The target is a DinB family protein from Cytophagales.

Target sequence: MQALQNIYKTRENFIRLLNSLDEEAINRIPYGFNNNIIWNFGHIIVTQQLICYKLSSLPMYVDAQMVDSYRKGTKPQGIVSVEEIETFKQMALNTMDQMEEDLKQRRFQQFQPYTAETFGIRLNNFEEAVGFNAVHEAMHLGYALALNKAVLRELQPSS

Starting minibinder sequence: SMSAEELDAFAQFLLAVVQQPNFADVFEAKLAEALSSDSDSDSDSDSDDFDFDFKDPAFAAHMKFMLELWQAYKASGGKKSAEEILLAYENR

Computed backbone of the complex, before any changes:
Amino acid sequence: MQALQNIYKTRENFIRLLNSLDEEAINRIPYGFNNNIIWNFGHIIVTQQLICYKLSSLPMYVDAQMVDSYRKGTKPQGIVSVEEIETFKQMALNTMDQMEEDLKQRRFQQFQPYTAETFGIRLNNFEEAVGFNAVHEAMHLGYALALNKAVLRELQPSS
Amino acid sequence: SMSAEELDAFAQFLLAVVQQPNFADVFEAKLAEALSSDSDSDSDSDSDDFDFDFKDPAFAAHMKFMLELWQAYKASGGKKSAEEILLAYENR
């Protein structure tokens, strides 16, 4: 499944971005933005679980507090520590490893057809859902890089 | 100037969209519709927890940017690399 490889690559690149930054940069909400780099990272983890697991009537690997903190419509709720950031990096890798294993075990037996209303896209099966998720995660990585540019501009010594 | 990370992110976005033929044309049309005006399109079905947050202006501006890059990719007939498209965009 090519979409699975696209998600892995996107998450590897996102982790590479996080590894290049300190806690302050990762948590900063630069002028003109309403969230930060770490929120976007948590958001892709939660959204993959909602799209792939909740819509498949399977238990998610993220808890309700994680979902309520990072689902669509939320904002950063405070500083995410270096230790928590490392936990999120592990969670990003573990959730994808688990989905790959669940695919091998044929655990995706049913899917709740779903319309992504903003784009009018009907997701009729799990394969379409994973494909939509791959685009969604890639879009948020690009956005995190835009945040990074704004953050680094604000953290320049001459400012 | 564009970092290696930005090139990789755009390449992954192009790859993801190209590999979703049921999504690519609808994505472009719906995003263009949503961004083209302050049209009073009532698309607030509350069942939609997993969609893009279009009401965040900074995110919407980024989505417009990604749409423009996608349109440039399509105009090339899918023949230009992510790097070539982004360089052309920066030189506009």

All structures and outcomes described here are computed predictions, and none has been measured in an experiment.

Would Lys30→Phe with His62→Phe leave the binder binding any differently from the template, the best design so far? Lys30 rests on target Phe119, while His62 lies against target Gly142 and Tyr143 and hydrogen-bonds to the latter's backbone. Yes, it is predicted to bind far more weakly, and both changes are dropped. The mutant cannot be placed reliably on the target, and neither change can be blamed alone.

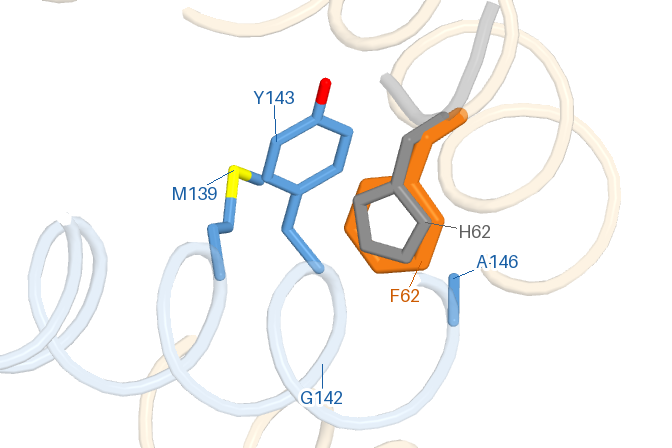
His62→Phe, with the old side chain gray, the new one orange, and target Met139, Gly142, Tyr143 and Ala146 blue. Dashes in these pictures mark polar contacts in a single prediction; the description keeps to bonds found in a majority of the models.

Is Ala11→Ser, at a first-helix position with no lasting target contact, deleterious to binding? No, it is predicted to be advantageous, and Ser11 enters the template. Serine adds a hydroxyl but finds no regular partner on the target either, so the contacts do not explain the gain.

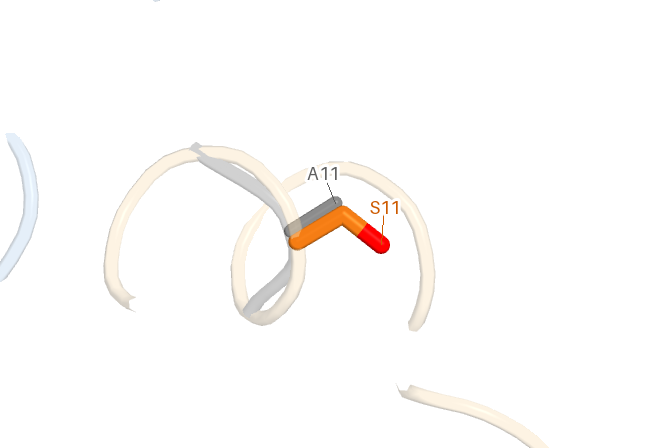
Ala11→Ser, with no target residue near enough to draw.

How would Glu6→Arg alter engagement with the target? Glu6, in the first helix, leans on target Leu145 and forms a salt bridge with target Lys149. The change weakens predicted engagement, so Glu6 stays. Arginine puts a positive charge beside that lysine, probably turning attraction into repulsion.

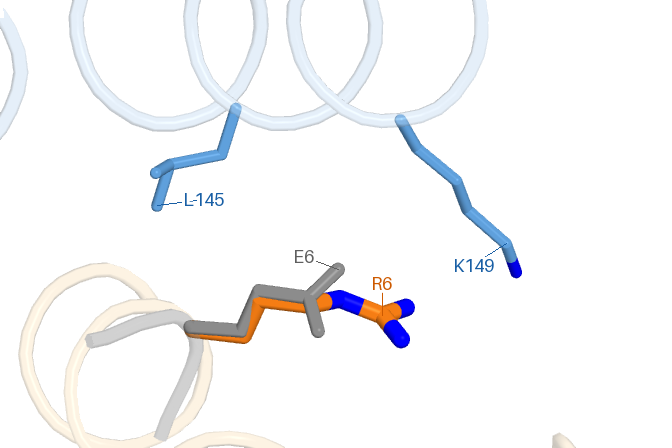
Glu6→Arg beside target Leu145 and Lys149.

Would Asp51→Gly make the binder hold the target any differently? This loop aspartate pairs with target Lys72, touches target Ala116 and Phe119, and hydrogen-bonds to the backbone of the latter. No, predicted binding is essentially the same, and the template is unchanged. Glycine only grazes target His43, Thr47, Lys72, Phe132 and His136. The contacts leave unclear why losing the aspartate costs so little here.

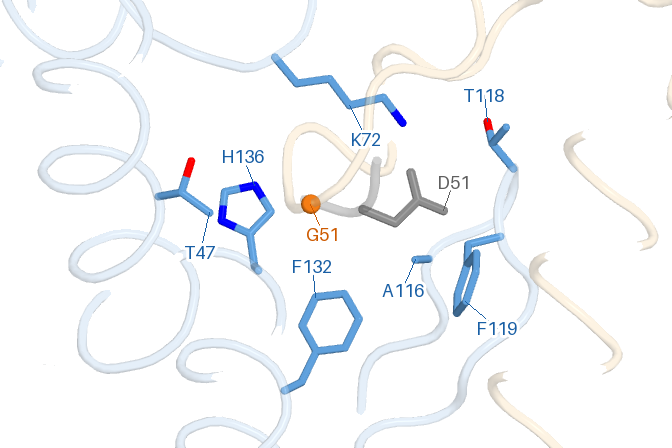
Asp51→Gly among target residues including Lys72, Ala116 and Phe119.

Is Glu6→Lys, which replaces the partner of target Leu145 and Lys149, deleterious to binding? Yes, it is predicted to be deleterious and is not kept. Like arginine, lysine brings a positive charge close to target Lys149. Two different basic side chains giving the same result suggest that charge is the cause.

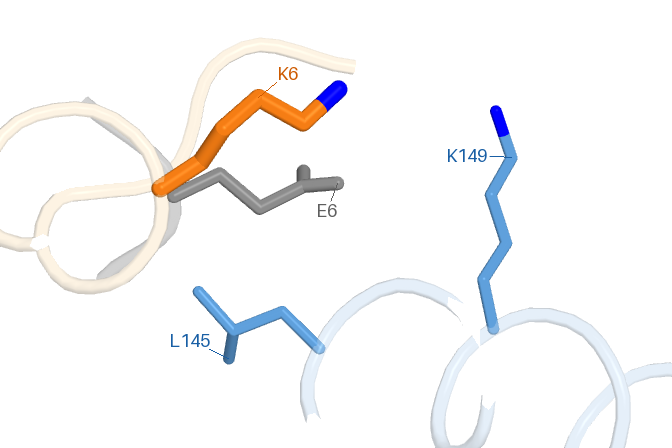
Glu6→Lys beside target Leu145 and Lys149.

What would Ala58→Tyr do to engagement, given that this third-helix alanine sits against target Phe33? It weakens modelled engagement, and alanine is retained. The tyrosine spreads across target Gly32, Phe33 and Asn34, but the binder's loop loses its salt bridges to target Lys72 and a backbone hydrogen bond to target Tyr114. The bulky ring may unsettle the loop more than its new contacts, including a salt bridge to target Arg71, can repay.

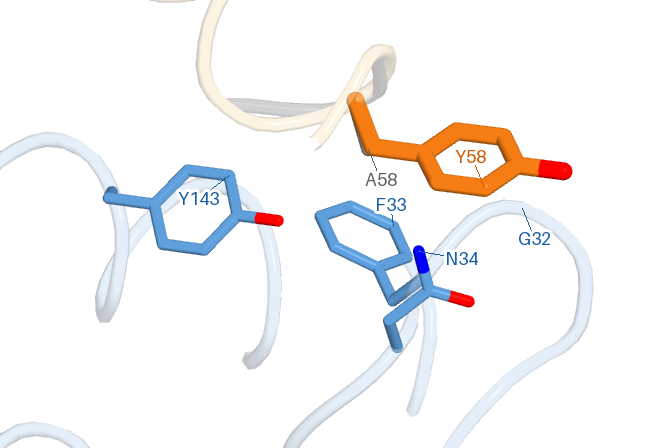
Ala58→Tyr with target Gly32, Phe33, Asn34 and Tyr143.

Does Ala16→Leu harm binding? Ala16, in the first helix, nestles against target Ala134 and Val135. Yes, the change is predicted to be harmful and is set aside. Leucine keeps both neighbors and reaches target Asn6, but binder Gln19 leaves target Gln2 and binder Phe50 loses its hydrogen bond to target Tyr114. In this arrangement, the spot seems better suited to a small side chain.

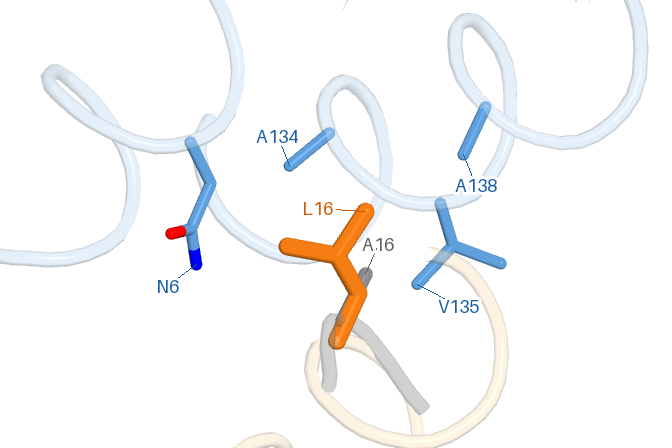
Ala16→Leu with target Asn6, Ala134, Val135 and Ala138.

Would a mutant with Glu6→Asp and Phe52→Arg bind any differently from the template? Glu6 meets target Leu145 and Lys149. Phe52, in the loop, sits among target Phe119, Phe132, His136 and Met139, with its backbone hydrogen-bonded to target Lys72. Yes, predicted binding is much weaker, and neither change is kept. Asp6 preserves the salt bridge but loses the leucine contact, while Arg52 touches only target Lys72. Removing an aromatic ring from a largely nonpolar pocket is the likelier cause, though the changes are not tested separately.

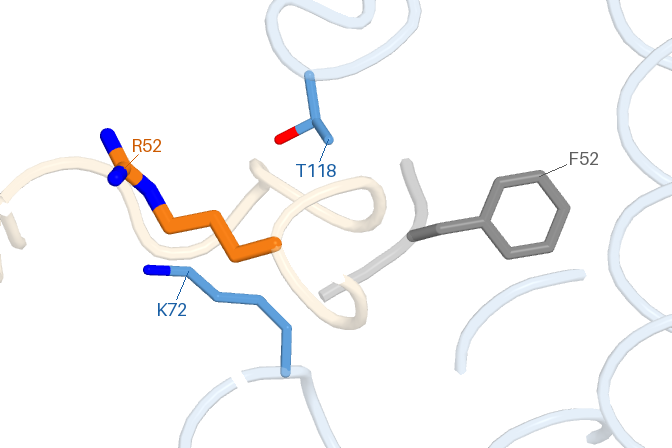
Phe52→Arg near target Lys72 and Thr118, with the old binder overlaid on the new pose.

Is Asp51→Gln deleterious, at the loop position that contacts target Lys72, Ala116 and Phe119? Yes, computed binding suffers, so Asp51 remains. Glutamine trades the salt bridge to target Lys72 for a hydrogen bond and touches target Glu117, while binder Phe59 and Met66 leave target Met139. Since glycine is tolerated in this template, lost charge alone is an unlikely explanation; the longer side chain may fit poorly.

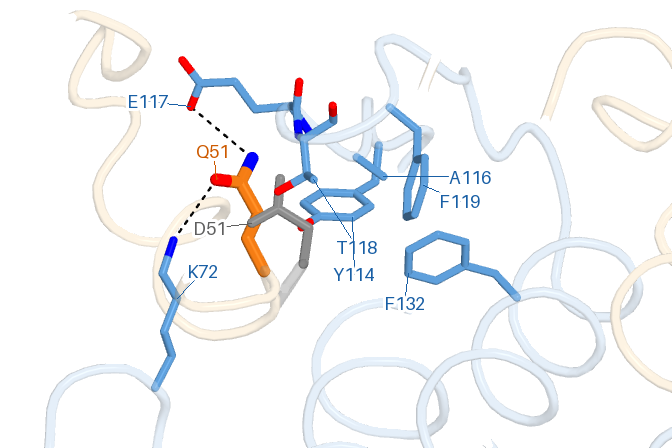
Asp51→Gln among target residues including Lys72, Ala116, Glu117 and Phe119.

How would Leu14→Ile with Phe59→Ile affect engagement? Leu14, in the first helix, has no consistent target contact, and Phe59, in the third, presses on target Met139, His140 and Tyr143. The pair strengthens predicted engagement, and both join the template. Ile14 still lacks a partner, and Ile59 keeps target Met139 and Tyr143. Elsewhere, binder Asn22, Phe27 and Phe50 gain contacts with target Glu128, Val135 and Lys54, respectively. The new nonpolar shapes may let the binder settle better, but neither change can take the credit alone.

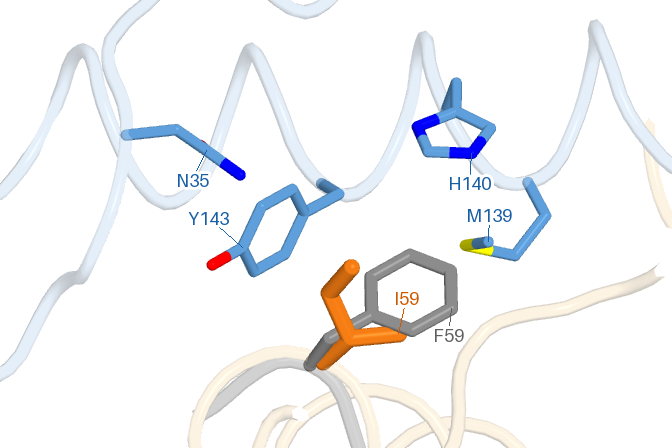
Phe59→Ile with target Asn35, Met139, His140 and Tyr143.

Would Asp51→Gly make a difference to binding in this updated template? Asp51 now lies against target Ala116 and Thr118, hydrogen-bonding to that threonine and to the backbone of target Glu117 and Thr118. Yes, the mutant is expected to bind far more weakly and is discarded. Glycine loses those bonds and only brushes the surface, and binder Asn22 and Phe27 give up their recent contacts. The aspartate appears to have become an anchor, so a change that is neutral in one template can be costly in another.

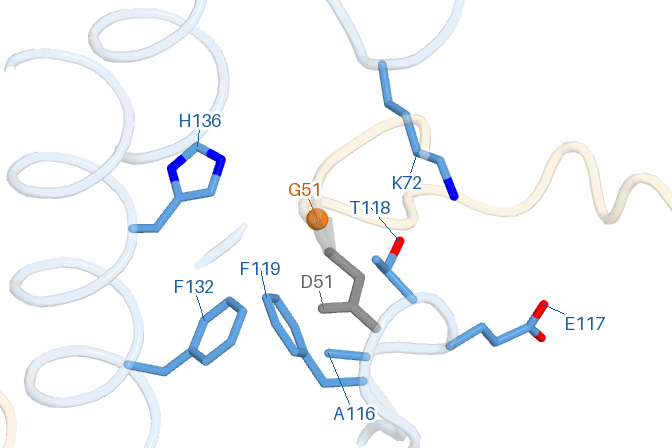
Asp51→Gly among target residues including Ala116, Glu117 and Thr118.

Is Asp44→Met, at a loop position without a stable target contact, deleterious to binding? No, it is modelled as advantageous, and Met44 is carried forward. The methionine makes no lasting contact either, yet the binder shifts on the target. Binder Met2 reaches target Ile121, binder Ala4 meets target Glu127 and Glu128, and binder Glu6 leaves target Leu145 and Lys149. Removing a charge from a very acidic loop may favor this pose indirectly.

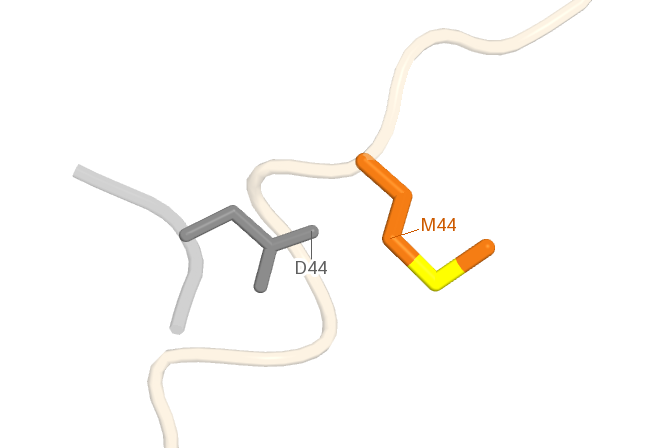
Asp44→Met, with the old binder overlaid on the new pose and no target residue near enough to draw.

How would Phe10→Tyr change engagement? In the current template, this first-helix ring rests on target Val135 and Met139. The change greatly weakens predicted engagement, and Phe10 stays. Tyrosine touches target Gly142 instead, and the binder moves, losing its Met2 and Ala4 contacts and restoring Glu6's salt bridge. The added hydroxyl is probably ill suited to the nonpolar patch.

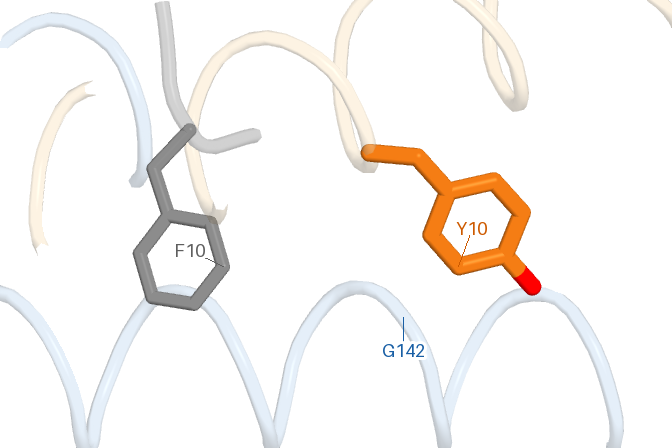
Phe10→Tyr near target Gly142, with the old binder overlaid on the new pose.

Would His62→Phe on its own leave binding any different? From the third helix, His62 hydrogen-bonds to the backbone of target Met139 and Tyr143 and lies against target Gly142 and Tyr143. Yes, computed binding is far weaker, so histidine is retained. Phenylalanine touches all of these and target Ala146, but the pose moves and binder Met2 and Ala4 lose their contacts. Extra nonpolar contact apparently cannot replace the hydrogen bonds that histidine's ring nitrogens allow.

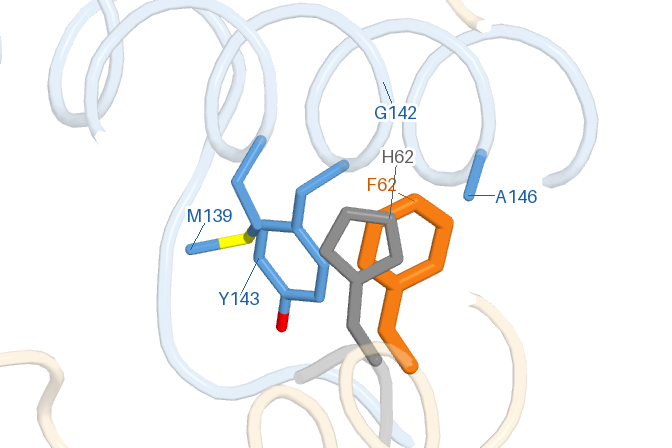
His62→Phe with target Met139, Gly142, Tyr143 and Ala146.

Is Ala4→Glu deleterious, where the start of the first helix meets target Glu127 and Glu128? No, it is predicted to be neutral, and the template keeps alanine. Glu4 touches only target Glu127. An acid beside acids might be expected to repel, but this side chain may be free to turn its charge toward solvent.

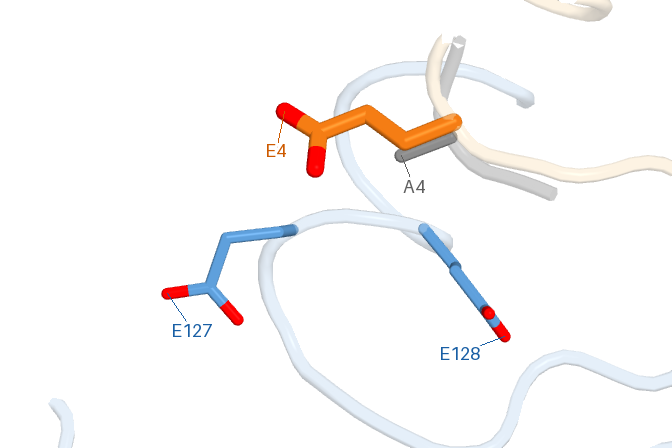
Ala4→Glu beside target Glu127 and Glu128.

What would Gln12→His do to engagement, given that this first-helix glutamine touches target Gln2? It sharply weakens modelled engagement and is not adopted. Histidine lies against target Asn6 and Lys9 and hydrogen-bonds to target Thr10 and the backbone of target Asn6. The binder also shifts, giving up its Met2 and Ala4 contacts, so the new bonds seem to come at the price of a better overall placement.

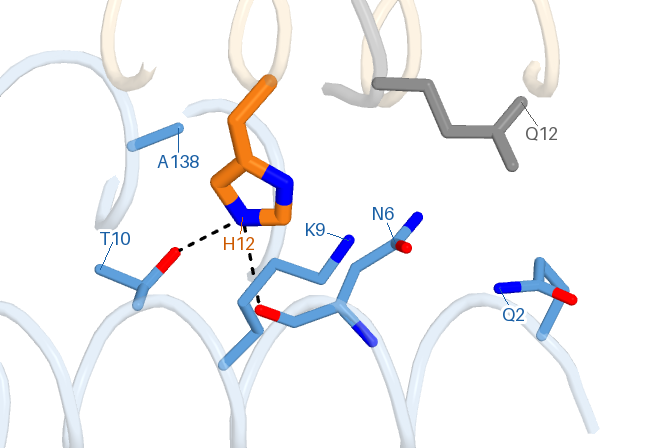
Gln12→His with target Gln2, Asn6, Lys9, Thr10 and Ala138.

Would Ala4→Val, again facing target Glu127 and Glu128, make the mutant bind differently from the template? No, predicted binding is about the same, and Ala4 remains. Valine keeps both contacts. Together with the glutamate result, this suggests a tolerant position.

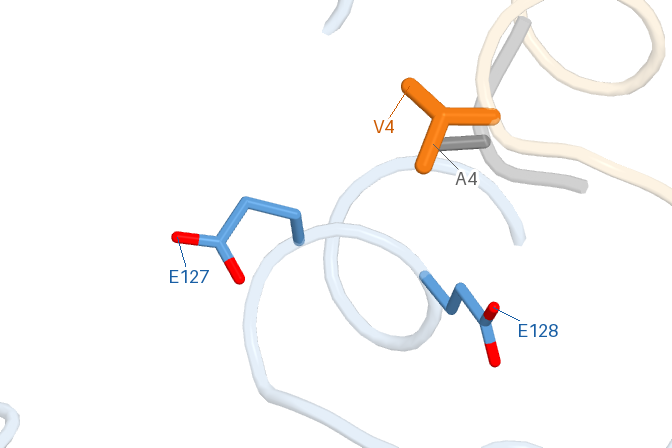
Ala4→Val beside target Glu127 and Glu128.

Is Met63→Phe deleterious to binding? Met63, in the third helix, rests against target Met139. Yes, it is predicted to be severely deleterious and is dropped. The ring keeps that contact and adds target His140, but the binder shifts and its Met2 and Ala4 contacts disappear. A rigid ring probably cannot fit where flexible methionine does.

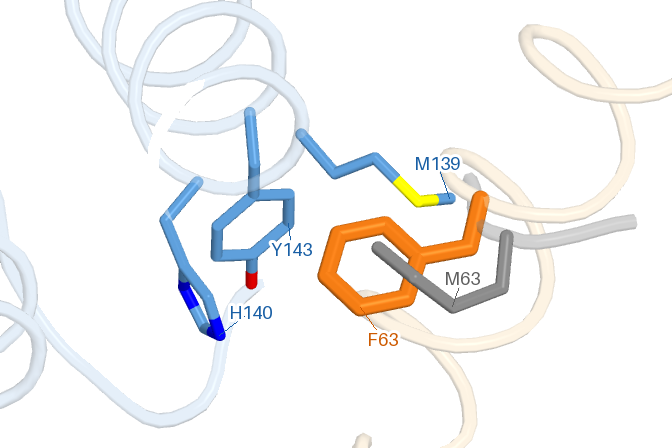
Met63→Phe with target Met139, His140 and Tyr143.

The best design overall carries Ala11→Ser, Leu14→Ile, Asp44→Met and Phe59→Ile. It is predicted to bind far better than the starting design, and its interface is modelled with confidence.

Final sequence: SMSAEELDAFSQFILAVVQQPNFADVFEAKLAEALSSDSDSDSMSDSDDFDFDFKDPAIAAHMKFMLELWQAYKASGGKKSAEEILLAYENR

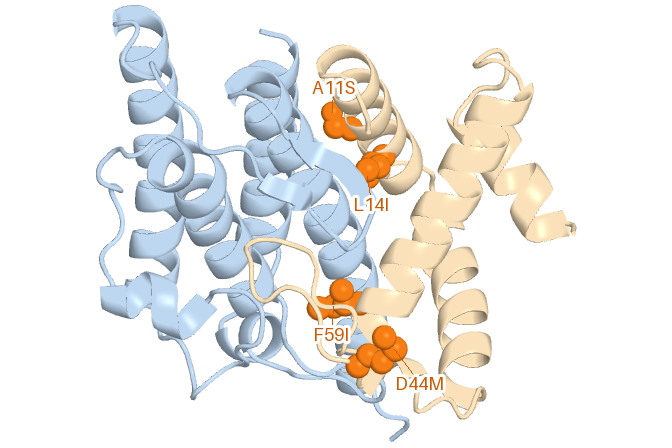
The whole final complex, with the target pale blue, the binder pale orange, and side chains that differ from the start as orange spheres.

The predictions favor a binder that covers the nonpolar surface around target Val135 and Met139 with well-fitted hydrophobic side chains, here Phe10, Ile14, Met63 and Met66, with Ile59 on nearby target Tyr143. In the binder's loop, aromatic Phe52 fills the pocket lined by target Phe119, Phe132 and His136, while Phe50 covers target Leu50, Ile51, Leu55 and Tyr114. Polar side chains that hydrogen-bond to the target's backbone are favored at binder Asp51 and His62, and in the final pose binder Ser11 also bonds to target Asn6. Binder position 4 accepts alanine, valine or glutamate.

The predictions disfavor tyrosine at binder position 10, histidine at 12, phenylalanine at 62 or 63, glycine at 51 once the aspartate bonds to target Thr118, and probably arginine at 52. In the earlier pose, they also disfavor glutamine at 51, bulk at 16 or 58, and a positive charge at 6 facing target Lys149. Above all, they favor side chains that preserve the fit of the whole interface over ones that merely add contacts nearby.